Client: My target is a GNAT family acetyltransferase from Micrococcaceae, and my minibinder has 91 residues. What is the site like?

Target: MTGSPIAADRDGIRYLSGAIAAADDVRALYDAVGWSAYTEDMDTLMGGLQGSATVVTAFDGGRLVGLARVVSDGHTIAYLQDILVDPGHQRRGIASELLRRVFARFGHVRQHVLLTDTEERQRAFYEAHGFRESRDVEGDELRAFVRVQSRDG

Starting binder: DEEELVALLAAALNAFEAAVGASDVEELEDLLRKMKDAMVDYLVQLEEYMDENGVSDATQRRRLQAVQKPFEEVLDVIKERIEEAKEEAEQ

In silico complex, binder last:
């Protein structure tokens, strides 16, 4: 079959919304993207995943290659805390599919919110999916305030 | 559904038996990979089935995790055998 580029011939990036991967697979994924600060305390990370309203995982065969999670009250706000894709699987549409799936059941929720780093690539990604920076929201400009506990003084 | 779950359980038991008897690291790693592949495939099919039948998200989560847990326990045994086999190969 000579299909469309990349996505049509992807065998088997499979997505799950109800199952959370084993701790060692989660550790491997977070470490592979360079988020090892999160894996220093796996109990906290796994507790966060278990407490999230939705966790979507992406698998290539049995290998965990992507994850996104949303924290929400189910009614008024949905906060995207993590979205990550294994470096060897990037540029295959996995992050876009994770984002779509992780917010799929929150279409009735008014606020969809996230924080990300300052790389232009991140800005372009989220703007392509309908997000705007808080001060760019027409008619409803907002400020974000952040307090970082525990580490740096 | 039931026939697919039974097939997955049989595959898990076969993989467990093979892991207990195997000493070759490469063979054990192949068994681990095949079992993980089968588990993910089954979970995806089960989730699709539940979606098609209107099962609530909360119930889907519980059922998927209940199926996943015993298979992850078998995978843990295989991982332990892999570590034992690697130690034996270093001697």

Consultant: The binder's second and third helices lie against the target's Arg14 to Ser17 strand and nearby loops, with charged residues around them. All structures and outcomes here are computed predictions, not experimental measurements.

Client: The first design has aspartate in place of Val44, which rests on target Arg14 and Leu16 from the second helix. Does it bind more poorly, as my colleague thinks?

Consultant: Yes, predicted binding is far weaker. Asp44 keeps both contacts and adds a salt bridge to target Arg14, but burying charge against a leucine probably costs more than that repays.

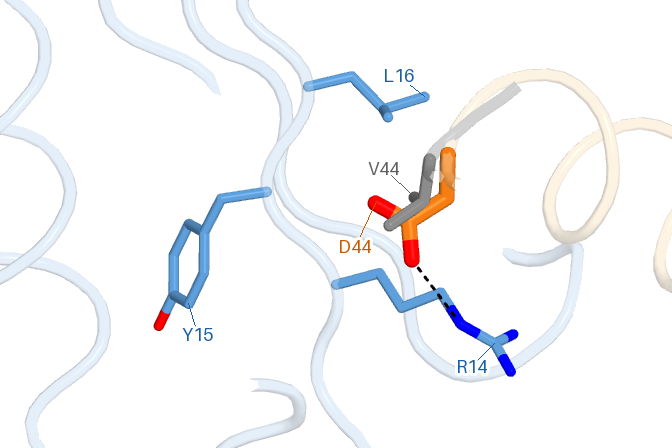
Aspartate in place of Val44, with the old side chain gray, the new one orange, and target Arg14, Tyr15 and Leu16 blue. Each close-up shows one of several predicted models, with close polar atoms joined by dashes; the description keeps to bonds found in a majority of the models.

Client: Binder Asp37 touches target Gly61 and hydrogen-bonds to the Gly62 backbone, while binder Glu80 has no steady contact. Does valine in place of Asp37, with alanine in place of Glu80, hurt?

Consultant: No, modelled binding is essentially unchanged, and neither is kept. Val37 still touches target Gly61, and the lost hydrogen bond seems dispensable.

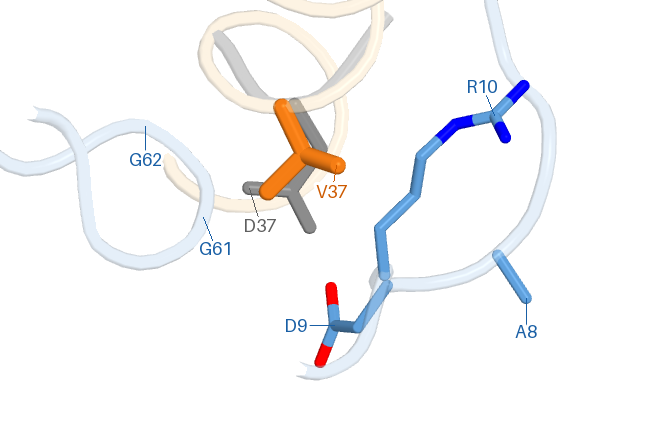
Valine in place of Asp37 near target Gly61 and Gly62, with the old binder overlaid on the new pose.

Client: Binder Asp41 forms a salt bridge with target Arg14, and binder Ala38 has no lasting contact. True or false: glutamate in place of Asp41, with isoleucine in place of Ala38, boosts affinity.

Consultant: True, predicted affinity rises, and both carry forward. Glu41 keeps the bridge, while Ile38 stays off the target. Glutamate's reach and helix preference may help, but the substitutions cannot be credited separately.

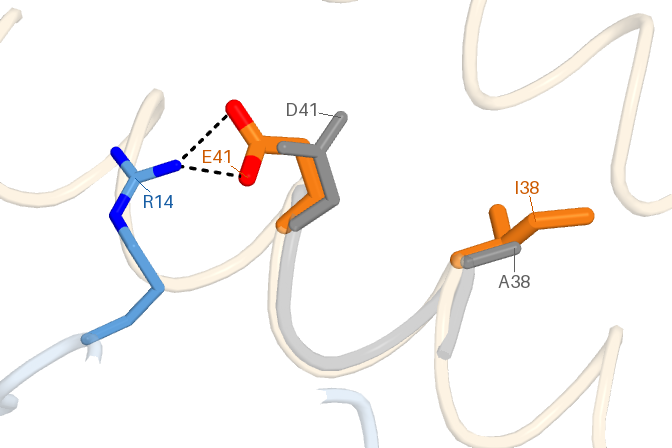
Glutamate in place of Asp41 and isoleucine in place of Ala38, with target Arg14.

Client: My colleague expects methionine in place of Asp37, by those target glycines, to bind worse than the best design so far. Does it?

Consultant: No, computed binding is comparable, so Asp37 stays. Methionine also lies against target Gly61, suggesting a tolerant position.

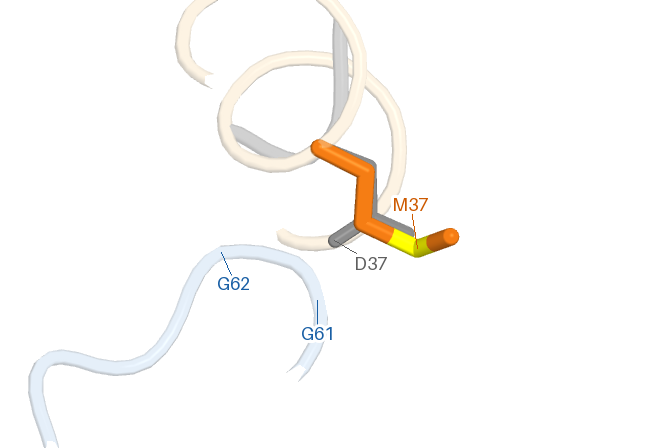
Methionine in place of Asp37, beside target Gly61 and Gly62.

Client: Does isoleucine in place of Leu43, which sits against target Leu16, hurt?

Consultant: Yes, badly, in the prediction. No reliable pose emerges, so contacts cannot explain it. Isoleucine's branching near the backbone may fit poorly.

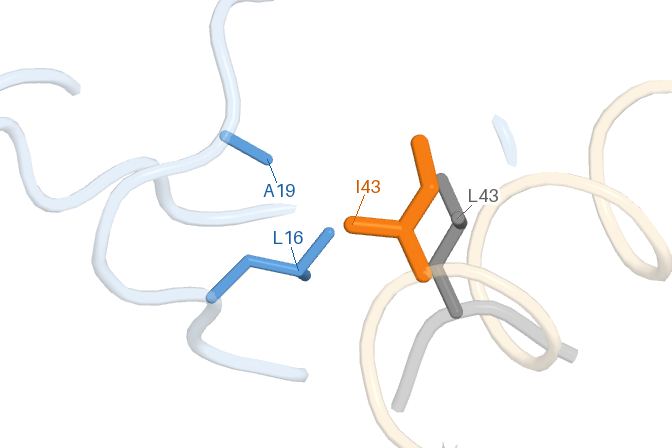
Isoleucine in place of Leu43, with target Leu16 and Ala19.

Client: Binder Glu47 touches target Leu16 and Ser17 and hydrogen-bonds to the Ser17 and Gly18 backbone. Third-helix Asp57 pairs with target Arg105. True or false: lysine in place of Glu47, with glycine in place of Asp57, boosts affinity.

Consultant: False; predicted affinity falls steeply. The binder shifts, Lys47 only grazes target Ser17, and Gly57 loses contact. Either lost anchor could be responsible.

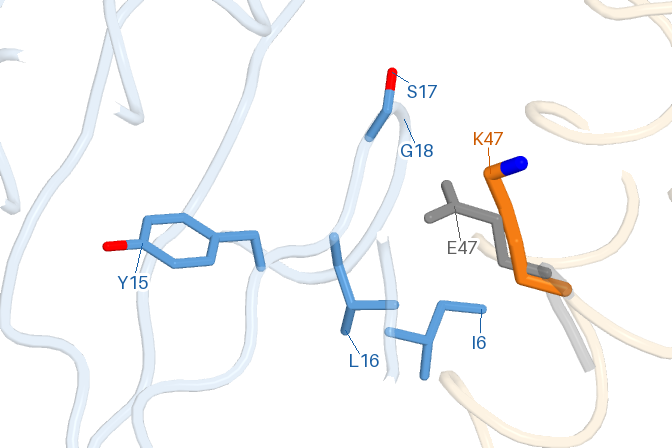
Lysine in place of Glu47, with target Tyr15 through Gly18.

Client: Is my colleague right that aspartate in place of Glu47, at that same strand, weakens binding?

Consultant: Yes, modelled binding is much weaker. Asp47 still reaches target Leu16 and Ser17 but loses the Gly18 bond. The charge is unchanged, so length probably matters.

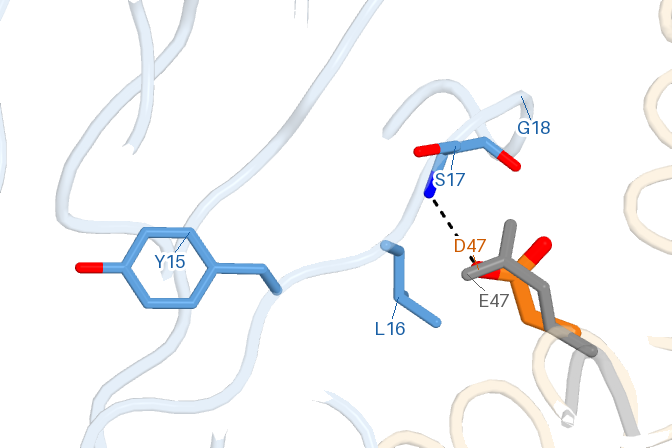
Aspartate in place of Glu47, with target Tyr15 through Gly18.

Client: Binder Leu64 rests on target Gly18. Does arginine in place of Leu64, with threonine in place of the strand-binding Glu47, hurt?

Consultant: Yes, predicted binding suffers greatly. Arg64 bonds to the target's Ser17 backbone, but Thr47 hardly reaches target Leu16. A short residue at 47 may again be the trouble, though arginine could contribute.

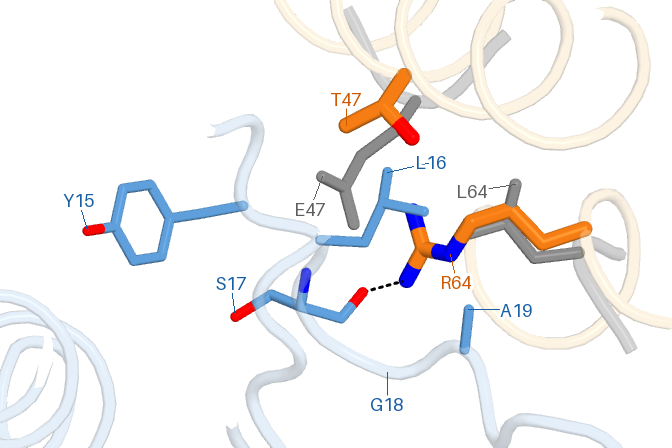
Threonine in place of Glu47 and arginine in place of Leu64, with target Tyr15 through Ala19.

Client: Binder Glu48 and Lys79 just brush target Arg14 and Asp24, respectively. True or false: glutamine in place of Glu48, with glutamate in place of Lys79, boosts affinity.

Consultant: False; computed affinity goes down. Gln48 has no steady contact, and Glu79 sits near target Asp24, where like charges plausibly repel.

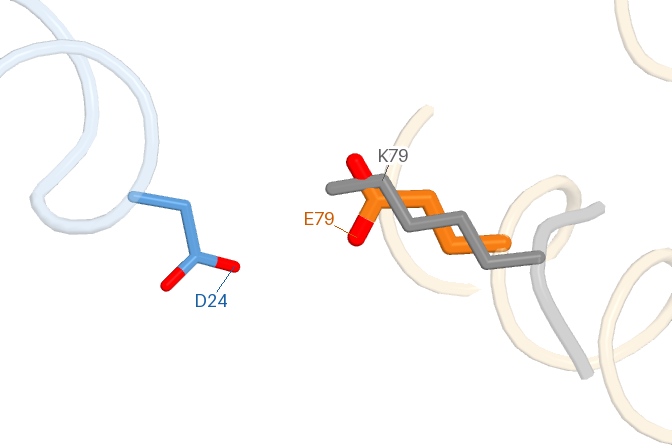
Glutamate in place of Lys79, with target Asp24.

Client: First-helix Ala18 has no steady target contact. Does aspartate in place of Ala18 weaken binding, as my colleague suspects?

Consultant: No, predicted binding is comparable, probably because Asp18 is also away from the interface. It is not kept.

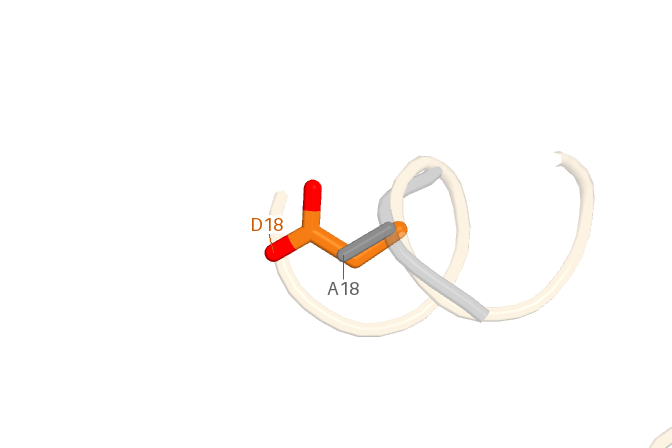
Aspartate in place of Ala18, with no target residue close enough to draw.

Client: Binder Arg61 lies on target Gly18 and hydrogen-bonds to the backbone of target Gln50 and Ser52. Does phenylalanine in place of Arg61 hurt?

Consultant: Yes, modelled binding drops sharply. The ring meets target Gly18 and Ile20 but cannot donate those hydrogen bonds, which likely explains the loss.

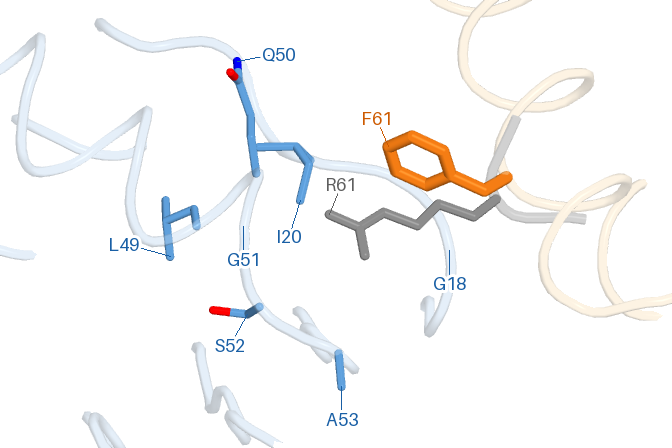
Phenylalanine in place of Arg61, with target Gly18, Ile20, Gln50 and Ser52.

Client: True or false: asparagine in place of Leu43, next to target Leu16, boosts affinity.

Consultant: False; expected affinity is far lower. Asn43 still touches target Leu16. Given the isoleucine result, both leucine's shape and its nonpolar character seem important.

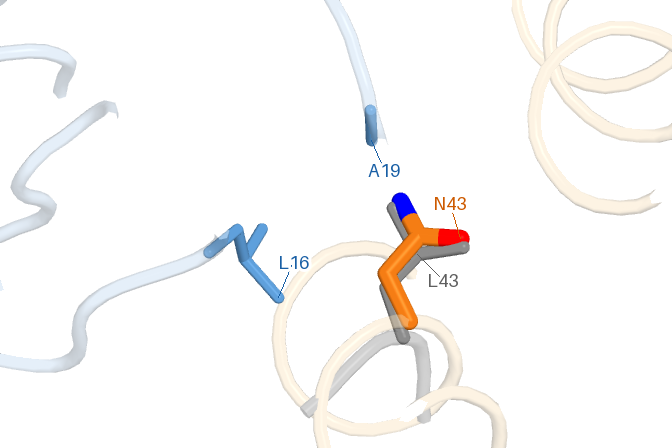
Asparagine in place of Leu43, with target Leu16 and Ala19.

Client: Third-helix Glu72 only skims target Ala22. My colleague thinks phenylalanine in place of Glu72 binds more poorly. Your opinion?

Consultant: No, it is predicted to bind more strongly and becomes the best design so far. Phe72 covers target Ala21 and Ala22, whose methyl groups probably suit a nonpolar ring. Target Gly18 also gains a backbone bond to binder Gln65 and loses the one to binder Glu47.

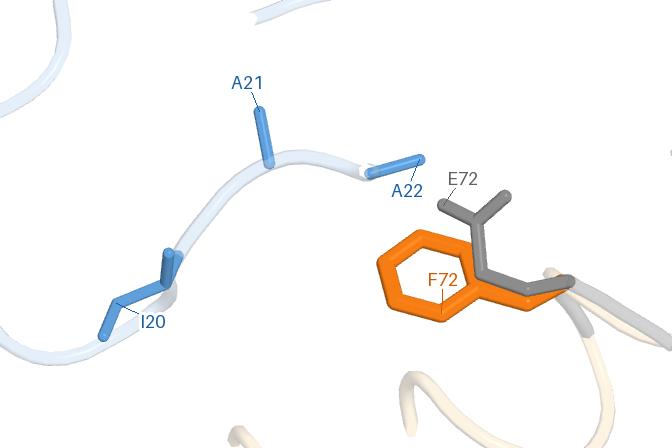
Phenylalanine in place of Glu72, with target Ile20, Ala21 and Ala22.

Client: Does tyrosine in place of Arg61, the partner of target Gly18, Gln50 and Ser52, hurt?

Consultant: Yes, computed binding weakens. The pose moves, with Tyr61 against target Ser17, Gly18 and Thr54 and bonded to the Val55 backbone. These contacts apparently cannot replace arginine's.

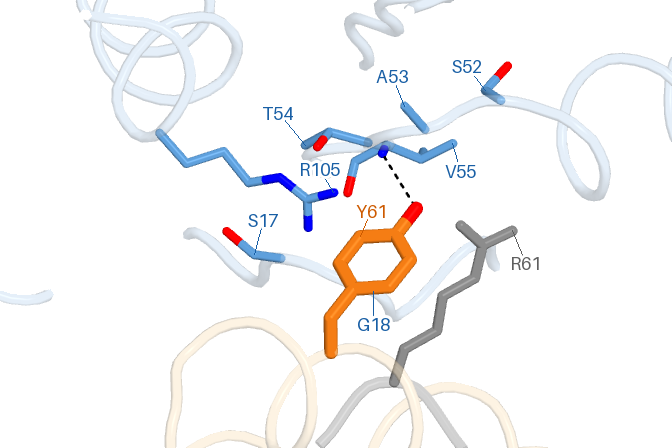
Tyrosine in place of Arg61, with target Ser17, Gly18, Thr54 and Val55.

Client: True or false: lysine in place of Ala11, a first-helix residue without lasting target contact, boosts affinity.

Consultant: False; predicted affinity stays level, presumably because lysine finds no partner either. Ala11 stays.

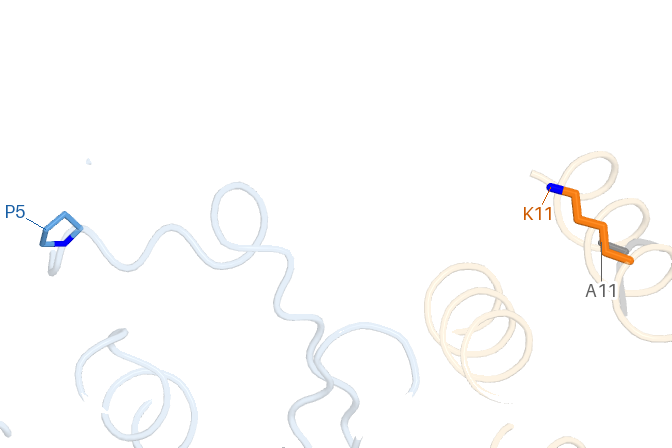
Lysine in place of Ala11, with target Pro5.

Client: Binder Glu47 now touches target Leu16 and bonds to the Ser17 backbone. Is my colleague right that glutamine in place of Glu47 weakens binding?

Consultant: No, modelled binding strengthens, and the substitution is kept. Gln47 retains those contacts and adds a bond to the target's Tyr15 backbone. The likely reason is that it has glutamate's length but can both donate and accept hydrogen bonds.

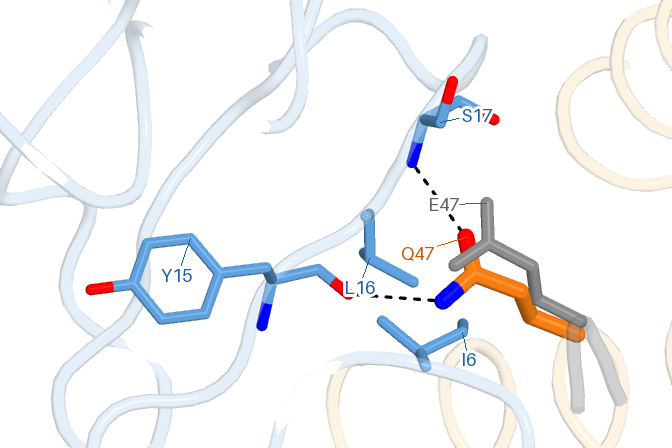
Glutamine in place of Glu47, with target Tyr15, Leu16 and Ser17.

Client: Binder Glu41 pairs with target Arg14, and binder Phe72 covers target Ala21 and Ala22. Does lysine in place of Glu41, with asparagine in place of Phe72, hurt?

Consultant: Yes, predicted binding declines. Lys41 puts positive charge against target Arg14, and Asn72 scarcely meets target Ala22. Repulsion and lost packing may both contribute.

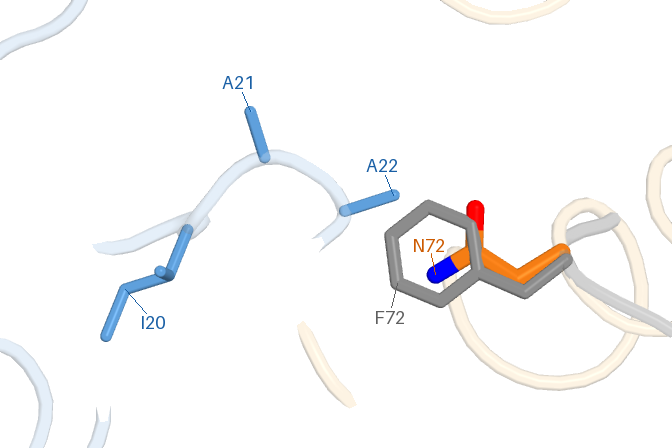
Asparagine in place of Phe72, with target Ile20, Ala21 and Ala22.

Client: Binder Gln68 touches target Ala19 and bonds to the Ile20 backbone. True or false: tyrosine in place of Gln68, with leucine in place of the alanine-covering Phe72, boosts affinity.

Consultant: False; computed affinity falls a long way. Tyr68 touches and hydrogen-bonds to target Ile20 and Ala21, while Leu72 reaches only target Ala22. The binder shifts and its Arg61 loses its backbone bonds, a plausible cost that cannot be assigned to either substitution alone.

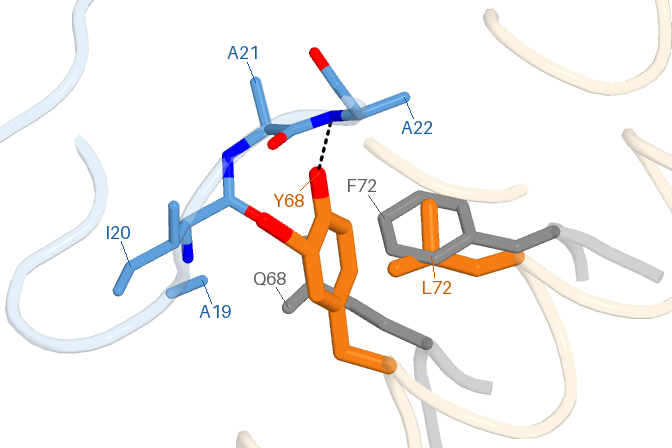
Tyrosine in place of Gln68 and leucine in place of Phe72, with target Ala19 through Ala22.

Client: Which design is best overall?

Consultant: The one with isoleucine in place of Ala38, glutamate in place of Asp41, glutamine in place of Glu47 and phenylalanine in place of Glu72. It is predicted to bind far better than the start, with a confidently modelled interface.

Final binder: DEEELVALLAAALNAFEAAVGASDVEELEDLLRKMKDIMVEYLVQLQEYMDENGVSDATQRRRLQAVQKPFFEVLDVIKERIEEAKEEAEQ

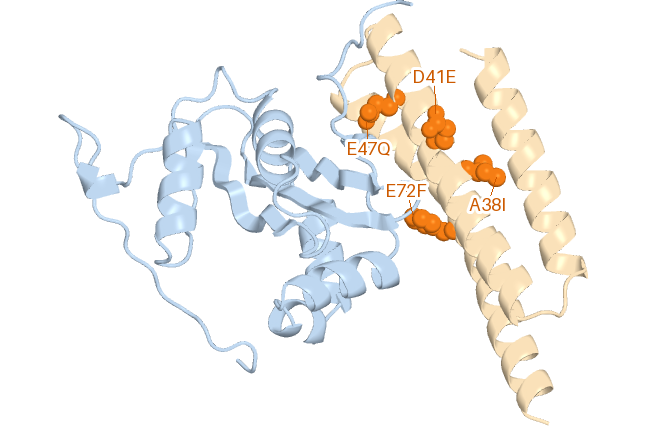
The final complex, with the target pale blue, the binder pale orange and the side chains that differ from the start as orange spheres.

Client: What does this target want from a binder?

Consultant: On the second helix, the predictions favor Leu43 and Val44 against target Leu16, glutamine at 47 to bond with the strand's backbone, and an acidic residue at 41 facing target Arg14. On the third, they favor Arg61 for the backbone of target Gln50 and Ser52, and phenylalanine at 72 over target Ala21 and Ala22. Keeping binder Asp57, Gln68 and Lys79 looks prudent, though each changes only alongside another substitution.

They disfavor aspartate at 44, isoleucine or asparagine at 43, short side chains at 47, aromatic rings at 61, and probably like charges facing target Arg14 or Asp24. Binder positions 11, 18, 37 and 80 appear tolerant of the substitutions tried.